User: The target is a Bro-N domain-containing protein from Microbacteriaceae.

Target sequence: MWPAWFPASCPPTDAVPASGVFYRLAANNPPVEEDFRSWMEEEMLGLRRRTWSVGRDCQASACSVFDDEAEVLRLREASGATRSRSVVSGDITGSGVMKHTPSGRNASHHSWWRPLNDTAWTRFA

Starting minibinder: QVTKDEILNAAVAFFDGDPAVARRAIREVERETGLSVDNDDDLDDFEFDFAQIQGEPFFDLVEQFR

A model of the two together, with the target as the first chain:
């Protein structure tokens, strides 16, 4: 069951069942659910202005996660805006679908489409 | 719609006020995506792709310059 705000044809049909341990930057330690909101979810809640075309909607609906901790550390250190965030990890097995979506130097980046009422975020620490 | 100046100012802020690093990061995103900050039709997706490649807080920084 996907959130109602997922665009048509999202998640993509080539996404696979989510499985494994992934890393993410969190503003809160311990993390809270809002640390796992997709950019589309934030826009739907009025917390972020939409600034992308419809062709980015499905990617914007995913939660970005990484399978390489060193890559997340590099991202944290790249900007003063993220240097105070925590690197958290968790096992997303069984919660929605994922796709390997490398971007730039982010070879371990995955898009994780979280199902409605996902609880796998609670496994992150 | 986001403007080129908002993107450029946000990129400098993103990289701790360093315009040379910001310029290189912008060119990196342009090379990776094929988008250009000089094309007004590309700017919204450039903001998205920059945040995807360089870091999510870029969205918040763009808002500070609106």
């Amino acid at each position: 069951m996907w959130p109602a705000w997922f665009p048509a044809s999202c998640p993509p049909t080539d996404a696979v069942p989510a499985s494994g341990v992934f890393y993410r930057l969190a503003a809160n330690n311990p993390p809270v659910e809002e640390d796992f909101r997709s950019w589309m979810e934030e826009e739907m809640l009025g917390l972020r202005r939409r600034t992308w075309s419809v062709g980015r909607d499905c990617q914007a609906s995913a939660c970005s996660v990484f399978d390489d901790e060193a890559e997340v550390l590099r991202l944290r250190e790249a900007s003063g805006a993220t240097r105070s965030r925590s690197v958290v990890s968790g096992d997303i097995t069984g919660s929605g679908v994922m796709k390997h979506t490398p971007s730039g130097r982010n070879a371990s980046h995955h898009s994780w489409w979280r199902p409605l009422n996902d609880t796998a975020w609670t496994r992150f620490a | 719609q986001v403007t080129k100046d908002e993107i450029l100012n946000a990129a400098v802020a993103f990289f701790d006020g360093d315009p040379a690093v910001a310029r290189r990061a912008i060119r990196e995103v342009e090379r990776e995506t094929g988008l250009s900050v000089d094309n007004d039709d590309d700017l919204d997706d450039f903001e998205f792709d920059f945040a995807q490649i360089q870091g999510e807080p870029f969205f918040d920084l763009v808002e500070q310059f609106r």

Model: All structures and binding effects here are computed, not measured.

User: What does the binder change D44P/E56D do?

Model: It is predicted to impair binding severely. In the baseline, D44 rests on target T51, while E56 lies against target W39 and forms salt bridges with target R24 and R48. The variant cannot be placed reliably, so contacts do not explain the loss.

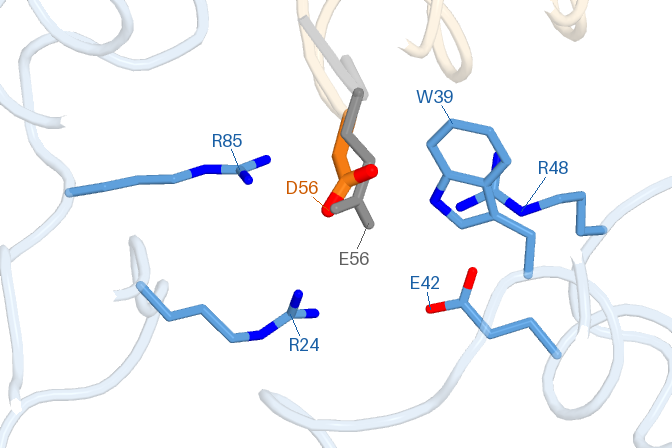
E56D is overlaid on the earlier pose near target R24, W39 and R48, with the old side chain gray, the new one orange and target residues blue. Each close-up shows one of several predicted models, with close polar atoms joined by dashes; the description keeps to bonds found in a majority of the models.

User: And D44P/Q52R?

Model: This step is far inferior by the score. Binder Q52 originally touches target W39 and hydrogen-bonds to target S64 and H109. Arginine might disrupt those bonds, or proline might strain the binder's third helix, but no dependable pose emerges.

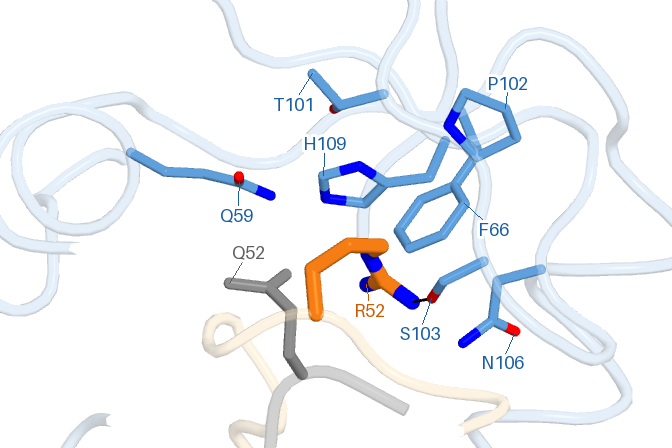
Q52R is shown with target Q59, N106 and H109.

User: What about D44L/E56Y?

Model: It is predicted to diminish binding sharply. L44 reaches target W52 as well as T51. Y56 keeps target W39 and hydrogen-bonds to the backbone of target L25, but gives up both salt bridges. Binder E47 also loses its hydrogen bond to target T51. The added packing apparently cannot repay these polar losses.

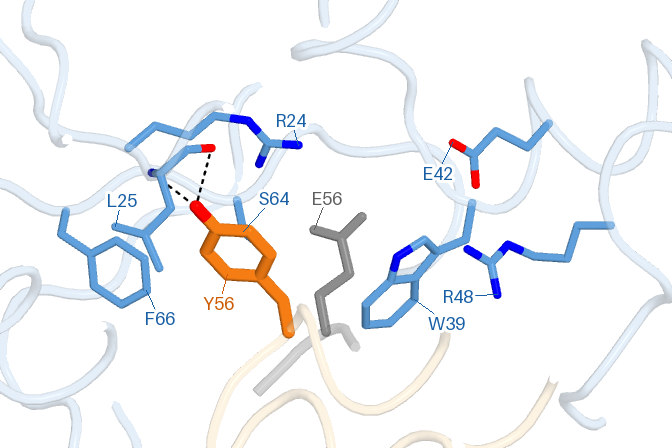
E56Y is shown with target R24, L25, W39 and R48.

User: How does F14I/E63R fare?

Model: By the score it is far inferior, and its placement is uncertain. Baseline F14 lies against target S79, and E63 pairs with target R49. Reversing that charge could cause repulsion, though the effect cannot be separated from losing the aromatic ring.

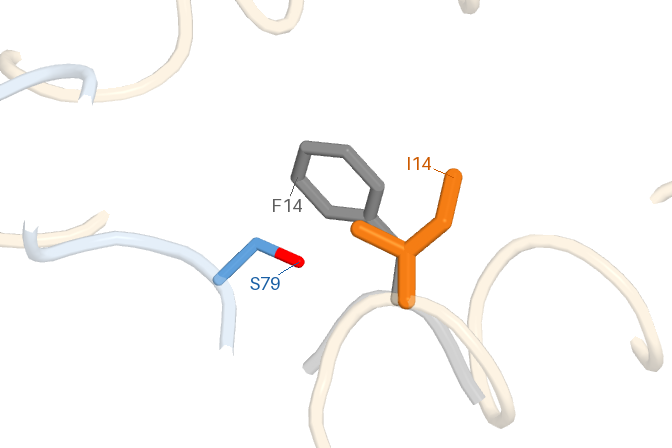
F14I is overlaid on the earlier pose beside target S79.

User: What happens with L35F/Q54D?

Model: The pair is predicted to impair binding greatly. L35 only grazes target R56, as Q54 does target L75. Such faint contacts offer no explanation, and the variant has no trustworthy pose.

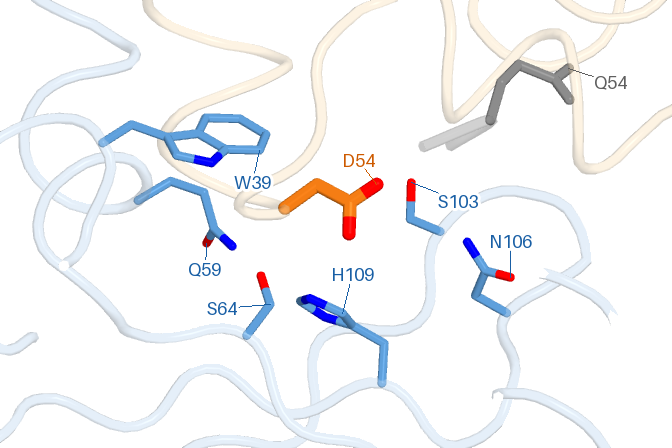
Q54D is overlaid on the earlier pose near target W39, Q59 and N106.

User: And D16N/A51D?

Model: It is predicted to diminish binding heavily, with no clear docking position. N16 lacks the charge that pairs D16 with target R83, and D51 puts a charge where alanine meets target W39. Either could be costly.

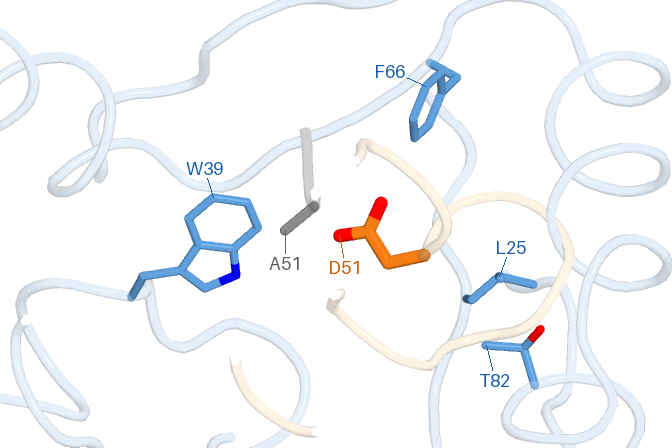
A51D is overlaid on the earlier pose near target L25, W39 and F66.

User: What does E56M/P57L do?

Model: It is far inferior by the score. Methionine cannot form E56's salt bridges, and leucine replaces a compact ring seated against target A81 and T82. These are only possible causes, since the modelled complex is unreliable.

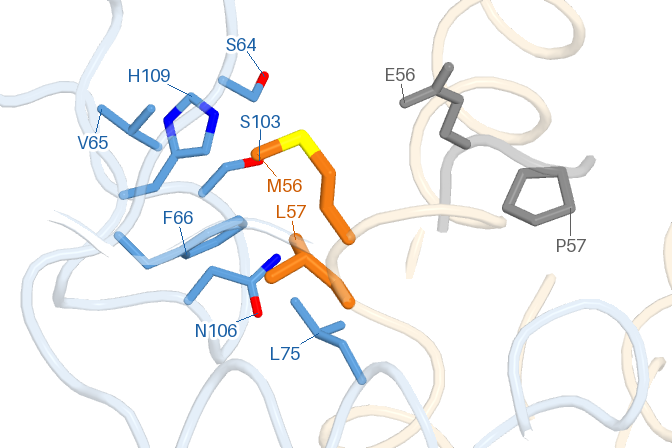
E56M/P57L is overlaid on the earlier pose near target S64, F66 and L75.

User: How about Q52R/Q54W?

Model: This is predicted to boost binding and becomes the baseline. R52 stays against target W39 but loses the hydrogen bonds to target S64 and H109. Where Q54 hardly reached target L75, W54 packs against target A78 and R105. A broad indole suits both a methyl group and an arginine, so it plausibly drives the gain, although neither change is tested alone.

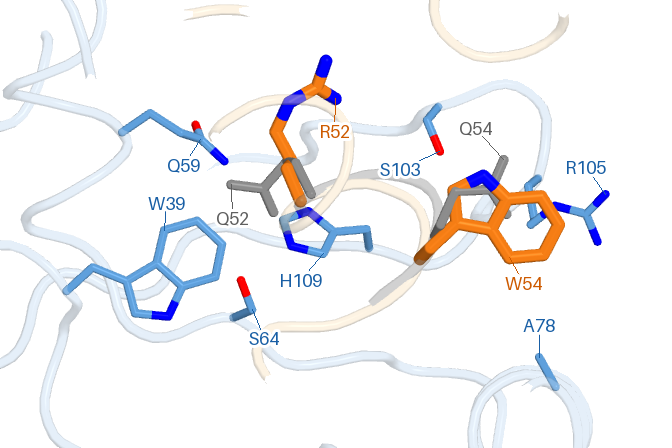
Q52R/Q54W is shown with target W39, A78 and R105.

User: What comes of F14Y/F48M?

Model: It is predicted to impair binding strongly. Y14 keeps target S79 and adds A81. M48 touches target W39, W52, R56 and A60, as F48 does, but a flexible chain may fill this aromatic site less well than a ring. Binder E47 also loses a salt bridge to target R49.

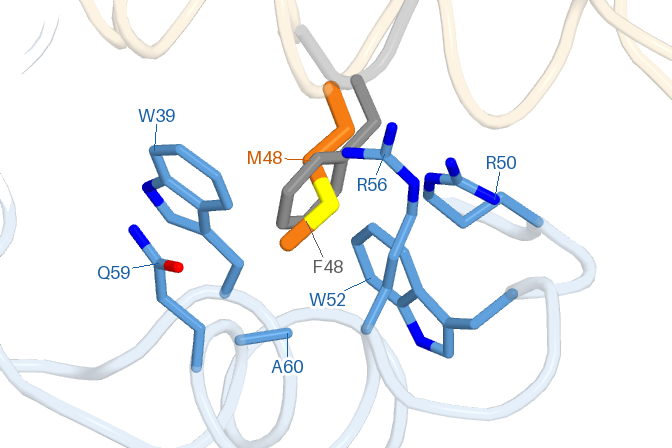
F48M is shown with target W39, W52, R56 and A60.

User: What does D44P/E56D do on this baseline?

Model: Here it is predicted to improve binding, and it is carried forward. P44 only brushes target T51 and W52, whereas D44 rested on T51. D56 keeps the contacts E56 has in this background, touching target W39 and pairing with target R85. Contacts do not explain the gain. The same pair fares badly before Q52R/Q54W, so its effect depends on the surrounding sequence.

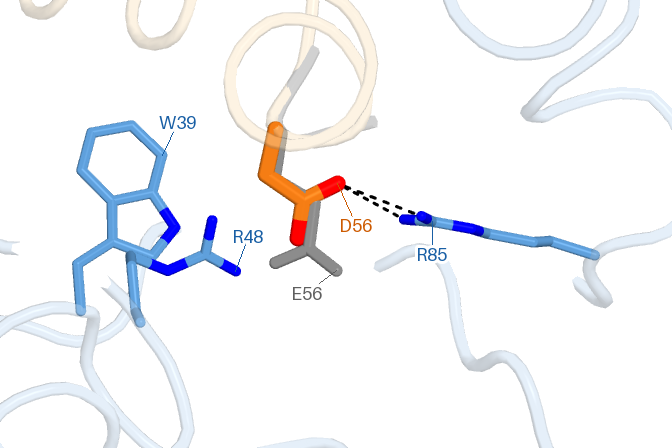
E56D is shown with target W39, R48 and R85.

User: And D45G/D49Q?

Model: The result is far inferior by the score. Both aspartates form salt bridges with target R56, and D45 also hydrogen-bonds to target S53. G45 makes no lasting contact and Q49 scarcely reaches that arginine, suggesting that this patch needs acidic partners.

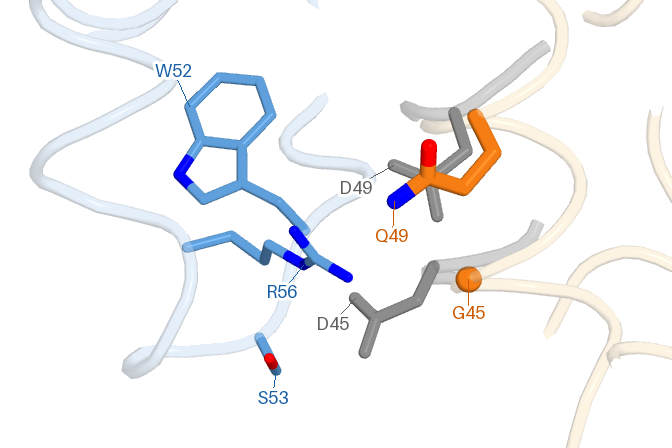
D45G/D49Q is shown with target W52, S53 and R56.

User: How does A51L/E63D fare?

Model: It is predicted to diminish binding greatly. L51 still meets target W39 and D63 still pairs with target R49, but the binder shifts, separating its D56 from target W39 and its F59 from target W52. Either the bulkier leucine or the shorter acid could force that movement.

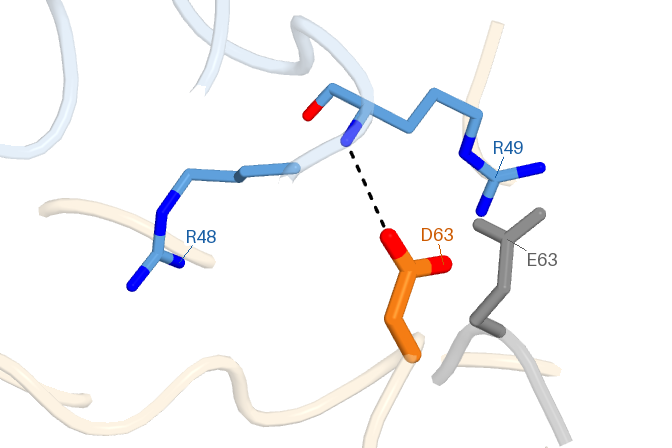
E63D is shown with target R48 and R49.

User: What about P57V/R66Y?

Model: By the score, this step is far inferior. Y66 stays against target R49 and removes a like-charge encounter. However, V57 keeps only target A81 and T82, losing proline's contact with target R85, and binder W54 leaves target A78. The lost packing may outweigh any electrostatic relief.

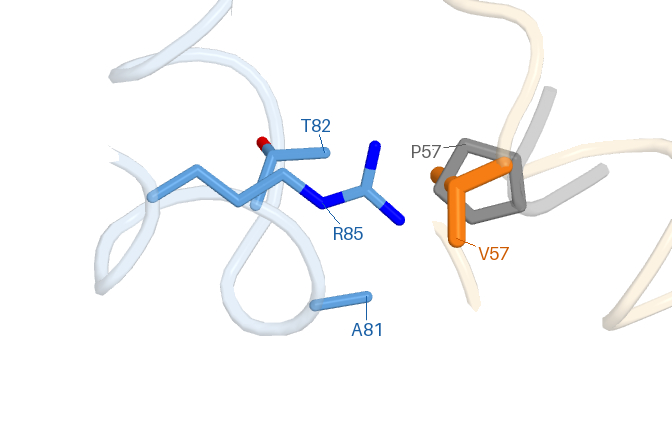
P57V is shown with target A81, T82 and R85.

User: And L35F/A51I?

Model: It is predicted to impair binding severely. F35, like leucine, only skims target R56, and I51 remains on target W39. Binder D56 gains bonds to target W39 and R48, but binder R52 approaches the like-charged target R56, and hydrogen bonds to target T51 and the S53 backbone disappear. Extra bulk at binder position 51 may again disturb the fit.

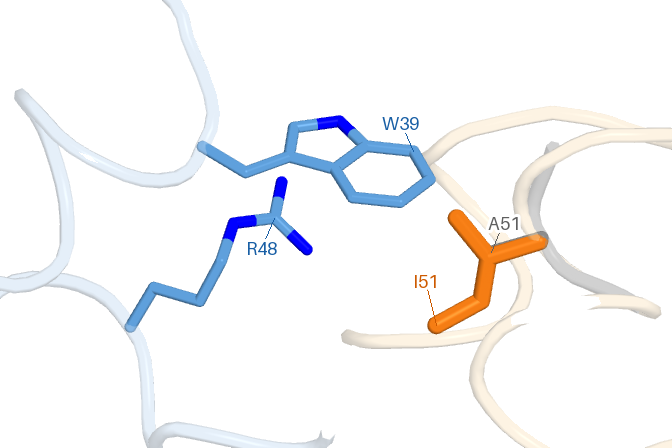
A51I is shown with target W39 and R48.

User: What does F14N/E32H do?

Model: It is predicted to diminish binding sharply. In the baseline, F14 lies on target S79, while E32 touches target S103 and hydrogen-bonds to the G104 backbone. Both patches could suffer, but the variant's pose is too uncertain to tell.

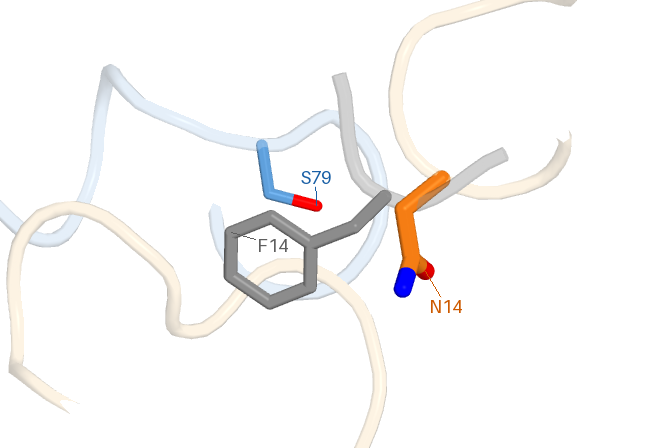
F14N is overlaid on the earlier pose beside target S79.

User: How about F14H/R52Y?

Model: It is far inferior by the score. Y52 retains the contact with target W39, but the binder moves. H14 leaves target S79 and only grazes target R49 and T51, while binder D45 loses its packing against target R56. Losing phenylalanine may loosen an anchor, though tyrosine could also contribute.

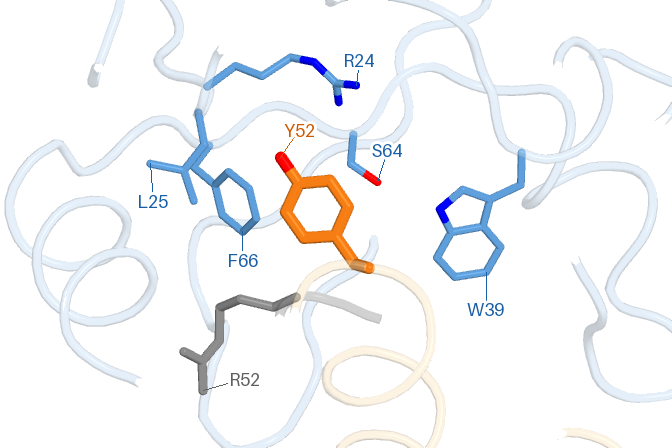
R52Y is shown near target R24, W39 and F66, with the old binder overlaid on the new pose.

User: Which design is best overall?

Model: The one carrying D44P/Q52R/Q54W/E56D, which is far superior to the start by the score and has a confidently predicted interface.

Final sequence: QVTKDEILNAAVAFFDGDPAVARRAIREVERETGLSVDNDDDLPDFEFDFARIWGDPFFDLVEQFR

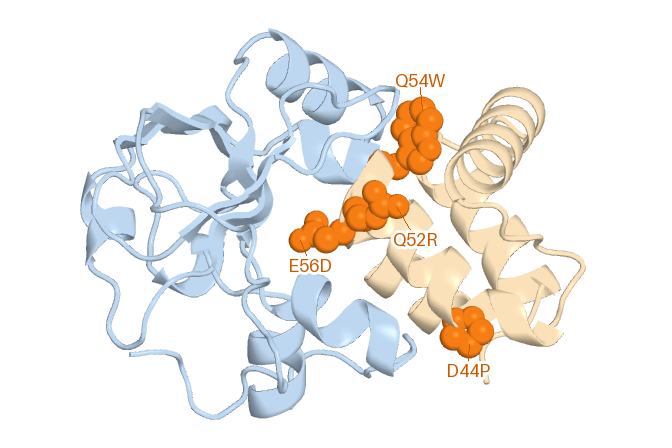
The final complex is shown with the target pale blue, the binder pale orange and side chains that differ from the start as orange spheres.

User: What does this target want from a binder?

Model: The predictions favor a nonpolar center surrounded by acids. Binder F48 and F59 supply aromatic rings against target W39 and W52, with a small A51 alongside. Binder W54 covers target A78 and R105, F14 meets target S79, and P57 fits against target A81, T82 and R85.

Around these, binder acids match target arginines: D16 with R83, E28 with R105, D45 and D49 with R56, D56 with R85, D60 with R48, and E63 with R49.

The predictions disfavor neutralizing or reversing the acids tested, adding bulk or charge at binder position 51, and replacing binder F14, F48 or P57. Because every step pairs two changes, these preferences are inferences, and a rejected pair can merit another look once the baseline changes.